Designing a minibinder against small ribosomal subunit protein bS6

The target is small ribosomal subunit protein bS6 from unclassified Actinomycetota.

Target sequence: MNSYELVLILRTDVADEERTAVLERTKEIITGDKGAIVKIDEWGKRRLAYEIKDALDGVYYILYFEATVKTLDEVTRVLGITDNVLRFMPIRHERPFGALQPAAATASGAEQA

Starting binder sequence: MSEFFSEEEVERILKLLEKNPKFRKFLKTLREALRRGEEEKAGDLMMNEVKELAEEYGESAGIFLAILEEIFEEVAEEVKRELEEEESQ

In silico complex, binder last:
């Protein structure tokens, strides 16, 4: 079980339902294999720093989730064949999200037990 | 600035980037690609740098993305002005 962040950029020129379907499918893959969604940041429509597939803007989502490598591979496969996806980029984090505290701060066994 | 990240957090990340020689090399490579008009390559360089920085520092890719998109636009604007000056000479 690993901590992942996924930058997901979707087309603006499709119906909202099409973008929601991509997001929901991604969440279903993660949660359907014992993963968990930690957080989803919806940045909304933003101008792209550079053109992607003839698009000048995109709808940005940042997903934070826990999943196995197999689950990430399936997410990557599905997003890679989804036309509404302009770009996606998974990042593996070595530590759980929000767990940036020094080891000394977690030495209190009550918090970890 | 991003509404998803505090000014303090952004400043902390900027201080990390100031000390990172790999990031300095990225900026040079980004500028070179933009001067050659290779915007898609420049965009790919930026996104790869976002990923590598997030992995290196264990920080949110979102904050690096927000910061690097702003830097990308600044560098692109600087390059555009420089090229226009060179063409008018």

Every structure here, like every gain, loss or lack of change, is computed rather than measured.

What happens when the starting binder, the first baseline, receives Leu65→Ser in helix 4?

Result: The replacement is predicted to be severely damaging. Leu65 rests against the target's Val7, Trp43 and Tyr60, and a small, polar serine probably cannot cover this hydrophobic patch. The variant cannot be placed reliably on the target, so its contacts are unknown.

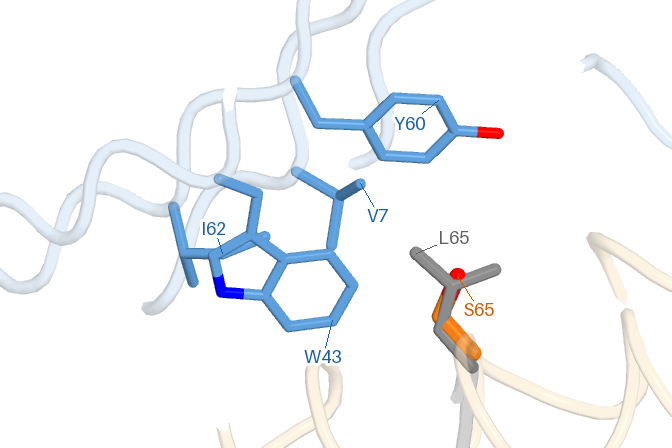
Leu65→Ser is shown with the old side chain in gray, the new one in orange, and target Val7, Trp43, Tyr60 and Ile62 in blue. These views use one predicted model apiece and draw its polar contacts as dashes; some don't hold up in repeat predictions, and the text doesn't count them.

How does the binder fare with Gly62→Gln and Glu73→Asp, both in helix 4?

Result: It comes out behind in the prediction. Gln62 reaches the target's Asp41, Trp43, Ile62 and Tyr64 but lacks glycine's backbone hydrogen bond to target Glu5. The shorter Asp73 gives up a salt bridge to target Arg47, and binder Ala61 leaves target Ile91. The losses may outweigh the new contacts, though neither replacement can be blamed alone.

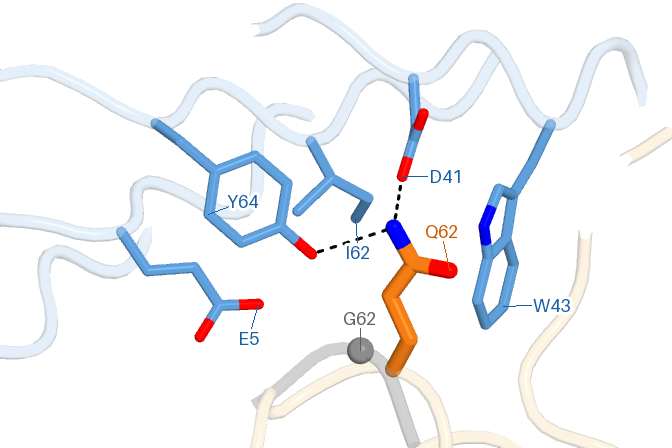
Gly62→Gln appears with target Glu5, Asp41, Trp43, Ile62 and Tyr64.

What do Leu65→Phe and Ala66→Asn do together in the binder's helix 4?

Result: The predicted effect is negative. Phe65 retains the target's Trp43 and Tyr60 but loses Val7. Asn66 lies against target Trp43, which alanine only grazes, and hydrogen bonds to target Arg46. Meanwhile, binder Ala61 and Glu73 lose their respective links to target Ile91 and Arg47, suggesting that the bulkier pair seats the helix less well.

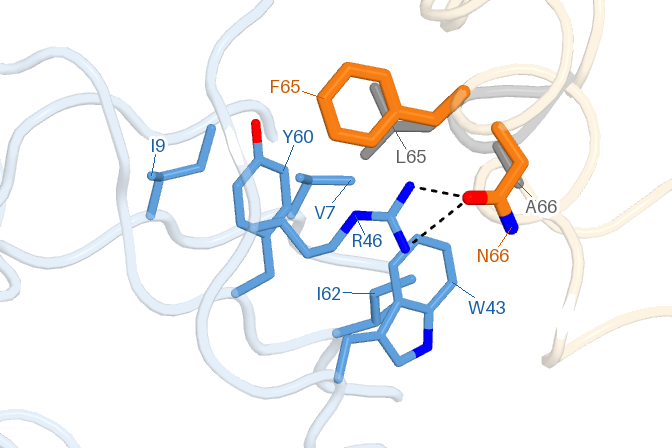
Leu65→Phe and Ala66→Asn are drawn with target Val7, Ile9, Trp43, Arg46, Tyr60 and Ile62.

What is the effect of Met1→Ser in the binder's opening loop?

Result: The variant comes out ahead in the prediction and becomes the baseline. Neither methionine nor serine maintains contact with the target, so the contacts do not explain the gain.

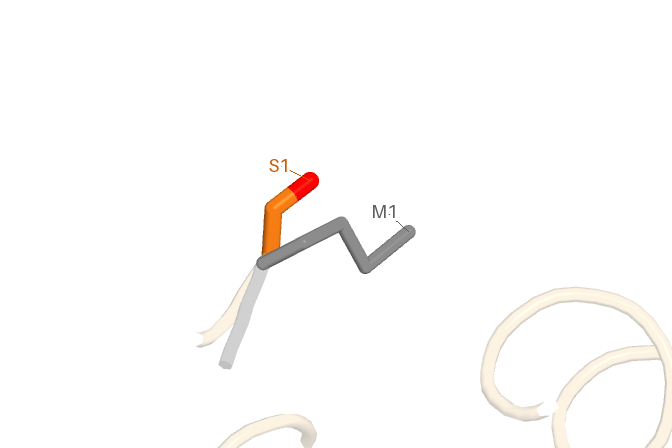
Met1→Ser is shown with no target residue near enough to draw.

How does the binder respond to Phe5→Val in the opening loop with Phe72→His in helix 4?

Result: The predicted effect is strongly negative. Val5 loses phenylalanine's contact with target Trp43, while His72 keeps target Ala49 but loses Tyr50. Binder Glu40 and Asp44 pick up contacts with that tyrosine without rescuing the variant. One or both phenylalanines probably supply useful aromatic packing.

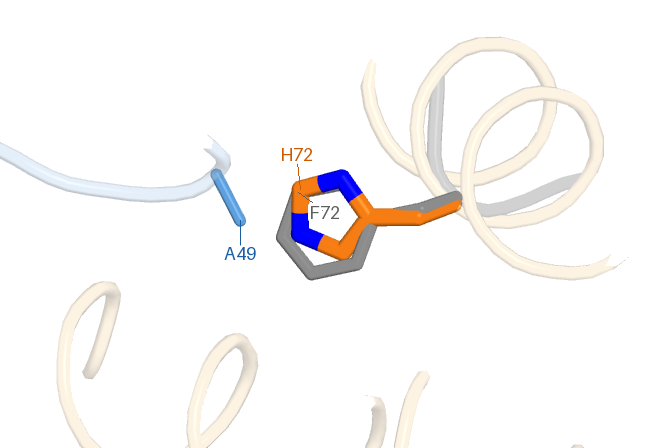
Phe72→His appears beside target Ala49, with the old binder overlaid on the new pose.

What follows from Glu69→Pro in the binder's helix 4?

Result: This replacement is predicted to be damaging. Glu69 forms a salt bridge with target Arg46, lies against target Ala49 and Tyr60, and hydrogen bonds to that tyrosine. Proline keeps none of this. Binder Ala61, Gly62 and Leu65 also lose contacts, consistent with proline distorting the helix.

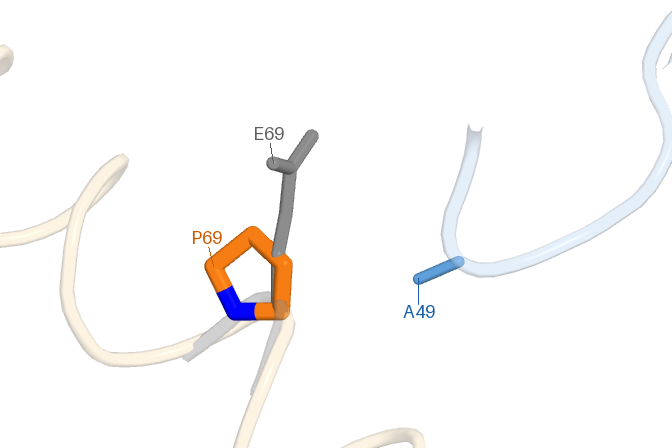
Glu69→Pro appears beside target Ala49, with the old binder overlaid on the new pose.

What does Glu3→Ser do in the binder's opening loop?

Result: It is predicted to be tolerated, with about the same outcome as the baseline, and is not carried forward. Neither residue has a lasting partner on the target in these models.

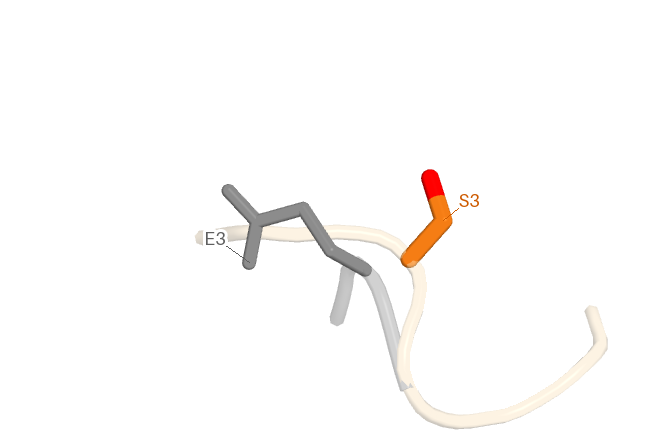
Glu3→Ser is shown with the old binder overlaid on the new pose and no target residue in drawing range.

How does the binder fare with Ala54→Glu in helix 3 and Ala66→Val in helix 4?

Result: The variant falls far behind in the prediction. Ala54 only brushes the target's Ile91 and His93, as Ala66 does its Trp43. These sites may have little room for larger side chains, and valine is also less suited to a helix. No dependable arrangement of the complex emerges, so the cause stays uncertain.

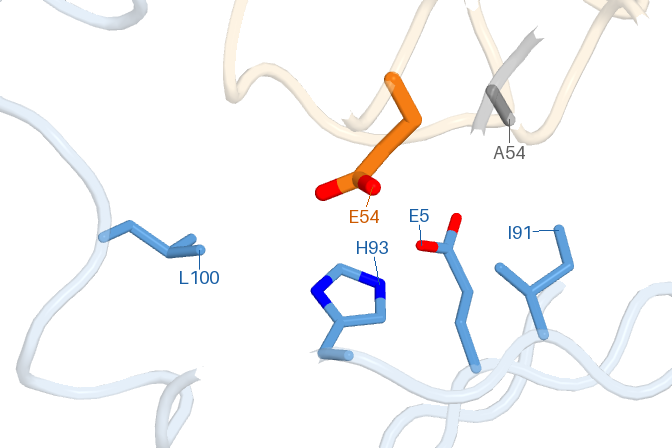
Ala54→Glu is drawn with target Glu5, Ile91, His93 and Leu100.

What happens with Lys51→Trp in the binder's helix 3?

Result: A large negative effect is predicted. Like lysine, tryptophan lies against the target's Met89 and Ile91, and it adds a hydrogen bond to the backbone of target Pro90. These contacts do not account for the setback. The ring's bulk or the lost positive charge might be responsible.

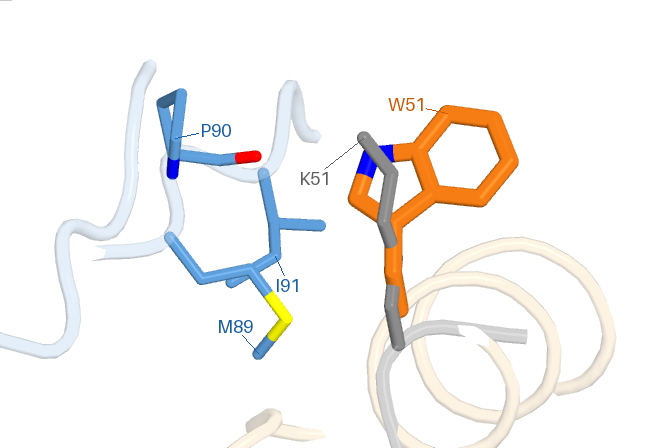
Lys51→Trp appears with target Met89, Pro90 and Ile91.

How does Glu7→Pro in the binder's helix 1 compare with the baseline?

Result: The two come out about level in the prediction, and Glu7 stays. Neither side chain engages the target consistently. Proline is often accepted near the beginning of a helix, which may apply here.

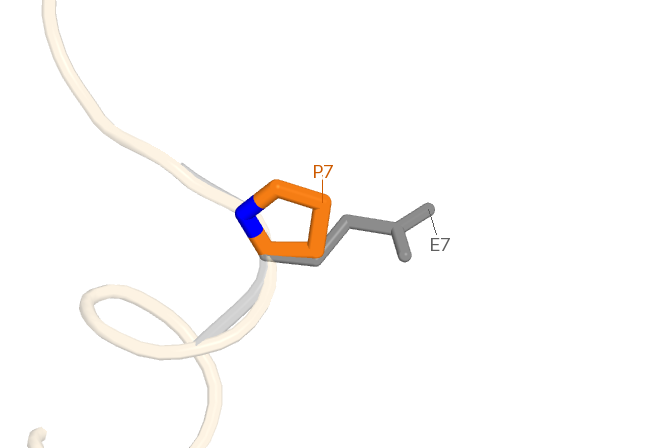
Glu7→Pro is shown with the old binder overlaid on the new pose and no target residue close enough to include.

What comes of pairing Glu55→Ile in the binder's helix 3 with Gly62→Ser in helix 4?

Result: The pair is predicted to be advantageous, and both enter the baseline. Ile55 settles against target Ile91, which glutamate only skims. Ser62 preserves the backbone hydrogen bond to target Glu5, unlike the earlier glutamine, and adds packing against target Trp43 and Ile62. Binder Lys51 also gains a hydrogen bond to the backbone of target Pro90. Extra packing with the backbone bond intact is a plausible explanation, but the credit cannot be divided.

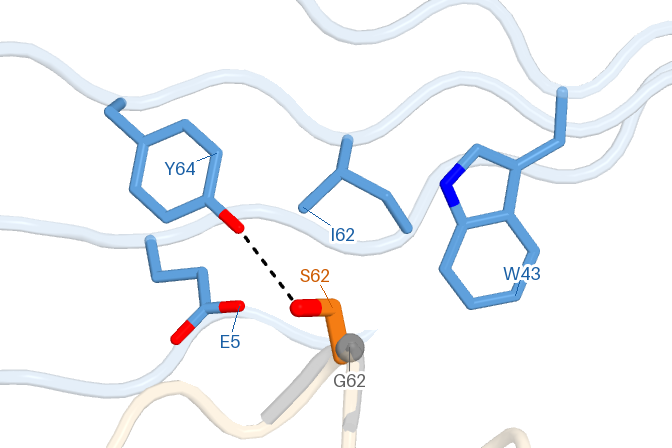
Gly62→Ser is drawn with target Glu5, Trp43, Ile62 and Tyr64.

What do Glu59→His, in the loop before the binder's helix 4, and Glu69→Tyr, within that helix, do together?

Result: They are predicted to be highly damaging. His59, like glutamate, stays at the fringe near target His93. Tyr69 trades the links to target Arg46 and Tyr60 for packing along target Arg47, Leu48 and Ala49 and a hydrogen bond to the Arg47 backbone. The binder shifts, and its Met46, Lys51 and Ile55 lose contacts. Alongside the proline result, this suggests that Glu69 helps position the binder, although His59 may share the blame.

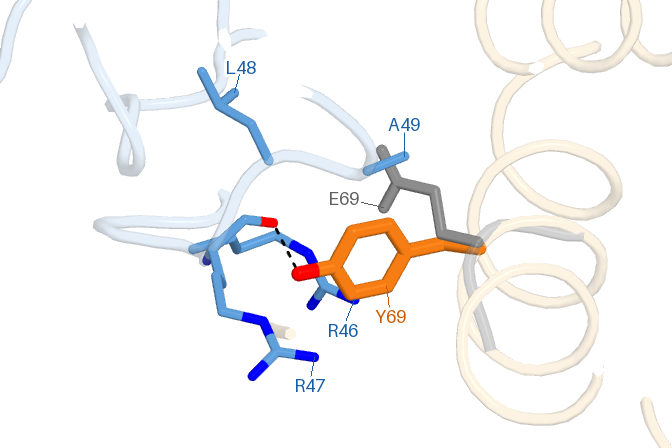
Glu69→Tyr appears with target Arg46, Arg47, Leu48 and Ala49, the old binder overlaid on the new pose.

What is the effect of Gly43→Pro in the binder's helix 3?

Result: The prediction puts this variant far behind. Proline presses against target Tyr50, where glycine makes only glancing contact, but binder Lys51 loses its bond to target Pro90 and binder Ile55 leaves target Ile91. Proline lacks the backbone amide hydrogen that a helix uses, so it may disturb residues several turns away.

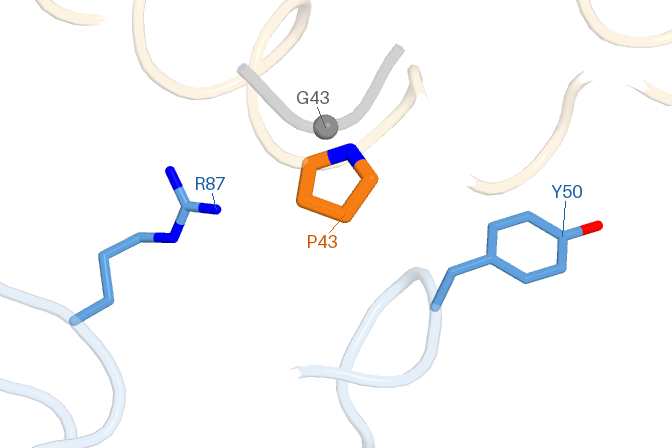
Gly43→Pro is shown beside target Tyr50 and Arg87.

How does the binder respond to Met47→Trp in helix 3?

Result: The predicted effect is positive, and Trp47 joins the baseline. It retains methionine's contacts with the target's Arg87 and Met89, extends to its Val7, Ile9 and Tyr50, and hydrogen bonds to that tyrosine. Binder Met46 loses target Tyr50, and binder Leu65 loses target Trp43. The broad indole ring appears to cover this largely hydrophobic surface well enough to compensate.

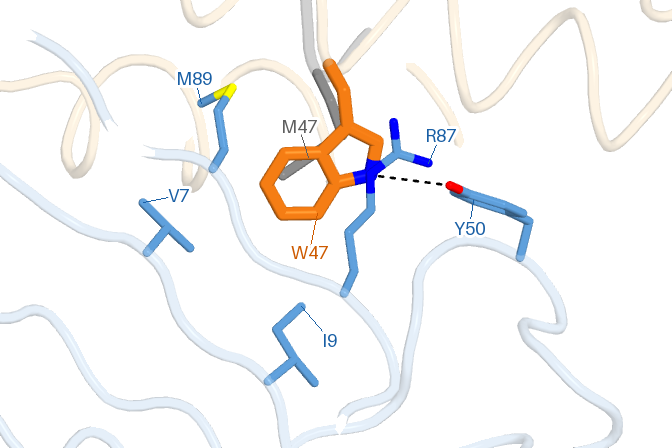
Met47→Trp is drawn with target Val7, Ile9, Tyr50, Arg87 and Met89.

What follows from Glu59→Asp in the loop between the binder's helices 3 and 4?

Result: The variant comes out behind in the prediction. Asp59 turns a faint contact with target His93 into packing and a backbone hydrogen bond, and binder Met46 and Ala54 gain contacts too. However, binder Trp47, while reaching target Phe88, loses target Val7 and its hydrogen bond to target Tyr50. Binder Glu39 also leaves that tyrosine. A closer loop may come at the cost of the tryptophan's fit.

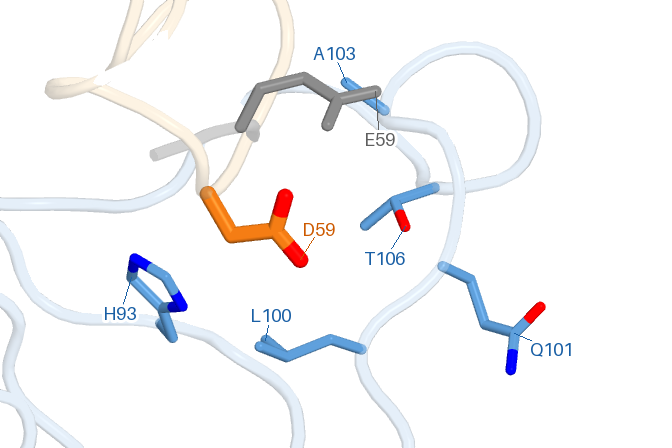
Glu59→Asp appears with target His93, Leu100, Gln101, Ala103 and Thr106, the old binder overlaid on the new pose.

What does Glu3→Ser do in the opening loop of the present baseline?

Result: The predicted effect is again neutral, and Glu3 is retained. This time the replacement removes a salt bridge to target Arg46, which suggests that this bridge contributes little.

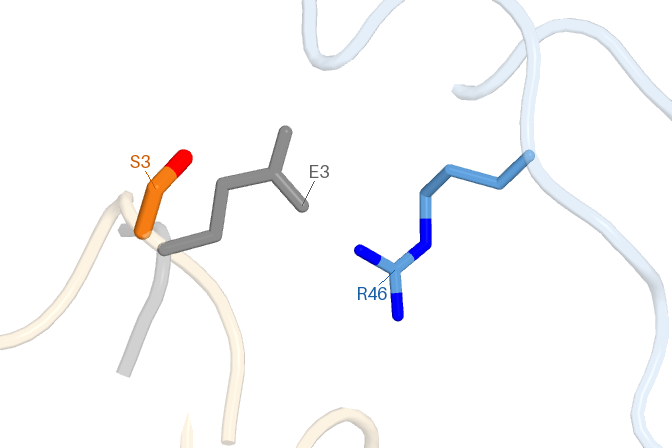
Glu3→Ser is shown beside target Arg46.

How does Glu87→Ser, near the end of the binder's helix 4, fare?

Result: The prediction is essentially unchanged, and the baseline stands. Neither residue holds on to the target, which probably explains the indifference.

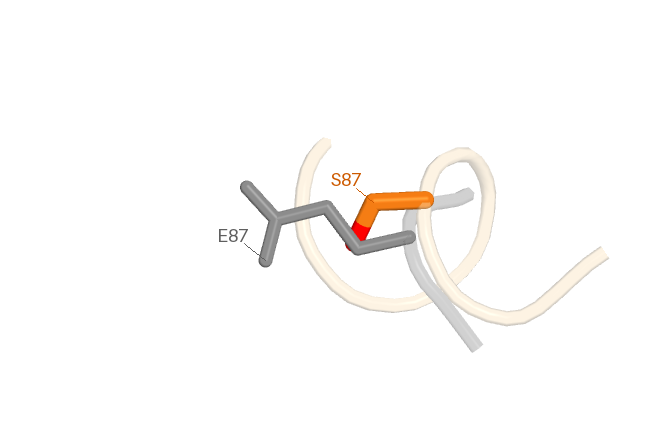
Glu87→Ser is shown with no target residue near enough to draw.

What happens with Ala33→Leu in the binder's helix 2?

Result: Leucine is predicted to be tolerated but brings no clear gain and is not kept. Both residues lie outside the interface. The salt bridge from binder Glu3 to target Arg46 disappears, again at no evident cost.

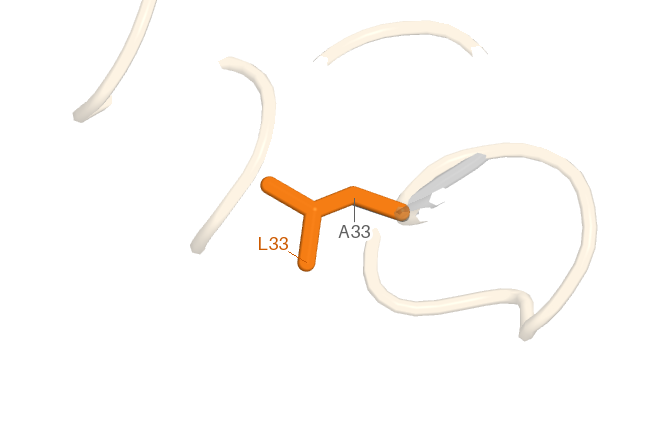
Ala33→Leu appears with no target residue in drawing range.

What comes of combining Ser2→Asn and Glu3→Ser in the binder's opening loop?

Result: The variant is roughly level in the prediction, so neither replacement is adopted. Asn2 brushes the target's Trp43 and Arg46, where serine has no regular contact, and Ser3 gives up the salt bridge to that arginine. These polar loop positions seem to matter little.

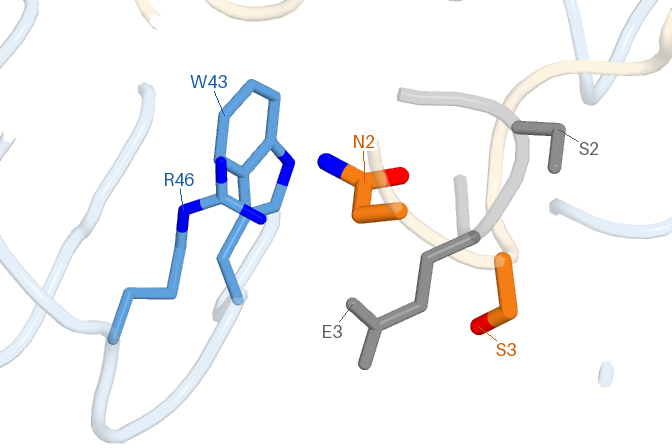
Ser2→Asn and Glu3→Ser appear with target Trp43 and Arg46, the old binder overlaid on the new pose.

The best design overall carries Met1→Ser, Met47→Trp, Glu55→Ile and Gly62→Ser. It comes out far ahead of the starting binder in the prediction, and its interface is modelled with confidence.

Final binder sequence: SSEFFSEEEVERILKLLEKNPKFRKFLKTLREALRRGEEEKAGDLMWNEVKELAIEYGESASIFLAILEEIFEEVAEEVKRELEEEESQ

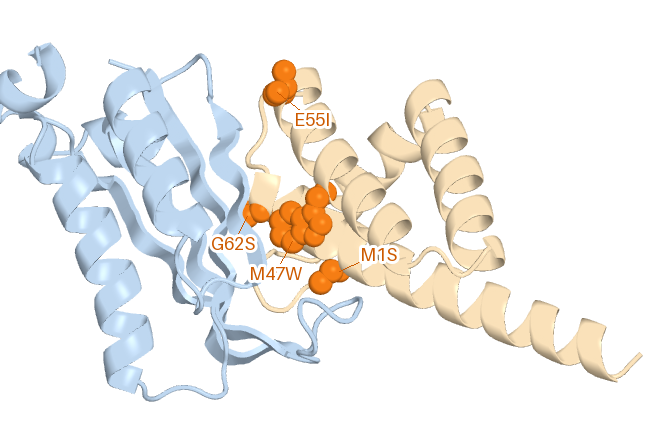
The whole final complex is shown with the target in pale blue, the binder in pale orange, and side chains that differ from the start as orange spheres.

Against this target, the predictions favor a binder whose helices 3 and 4 cover the hydrophobic face of the strands. Tryptophan suits binder position 47, spanning target Val7, Ile9, Tyr50, Arg87 and Met89, and leucine suits position 65, against target Tyr60. Lysine is preferred to tryptophan at position 51, beside target Met89. Binder Phe4 and Phe5 cover target Trp43, and binder Phe72 covers target Ala49 and Tyr50, although none is tested alone. Binder Ile55 is supported only together with Ser62, and its packing is not a firm feature of the final model.

Among the polar contacts, the predictions favor glutamate at binder position 69, facing target Arg46 and Tyr60, and apparently a small residue such as serine at 62 that keeps the backbone bond to target Glu5. The final design also retains binder Ser60 bonded to target Glu5 and Tyr64, and binder Asp44 paired with target Arg87. Away from the interface, serine is preferred to methionine at position 1, while positions 2, 3, 7, 33 and 87 accept the replacements tried. The predictions argue against proline at 43 or 69, serine at 65, aspartate at 59, and enlarging Ala54 and Ala66 together. They also caution against judging a replacement by its new contacts without checking what the rest of the binder loses.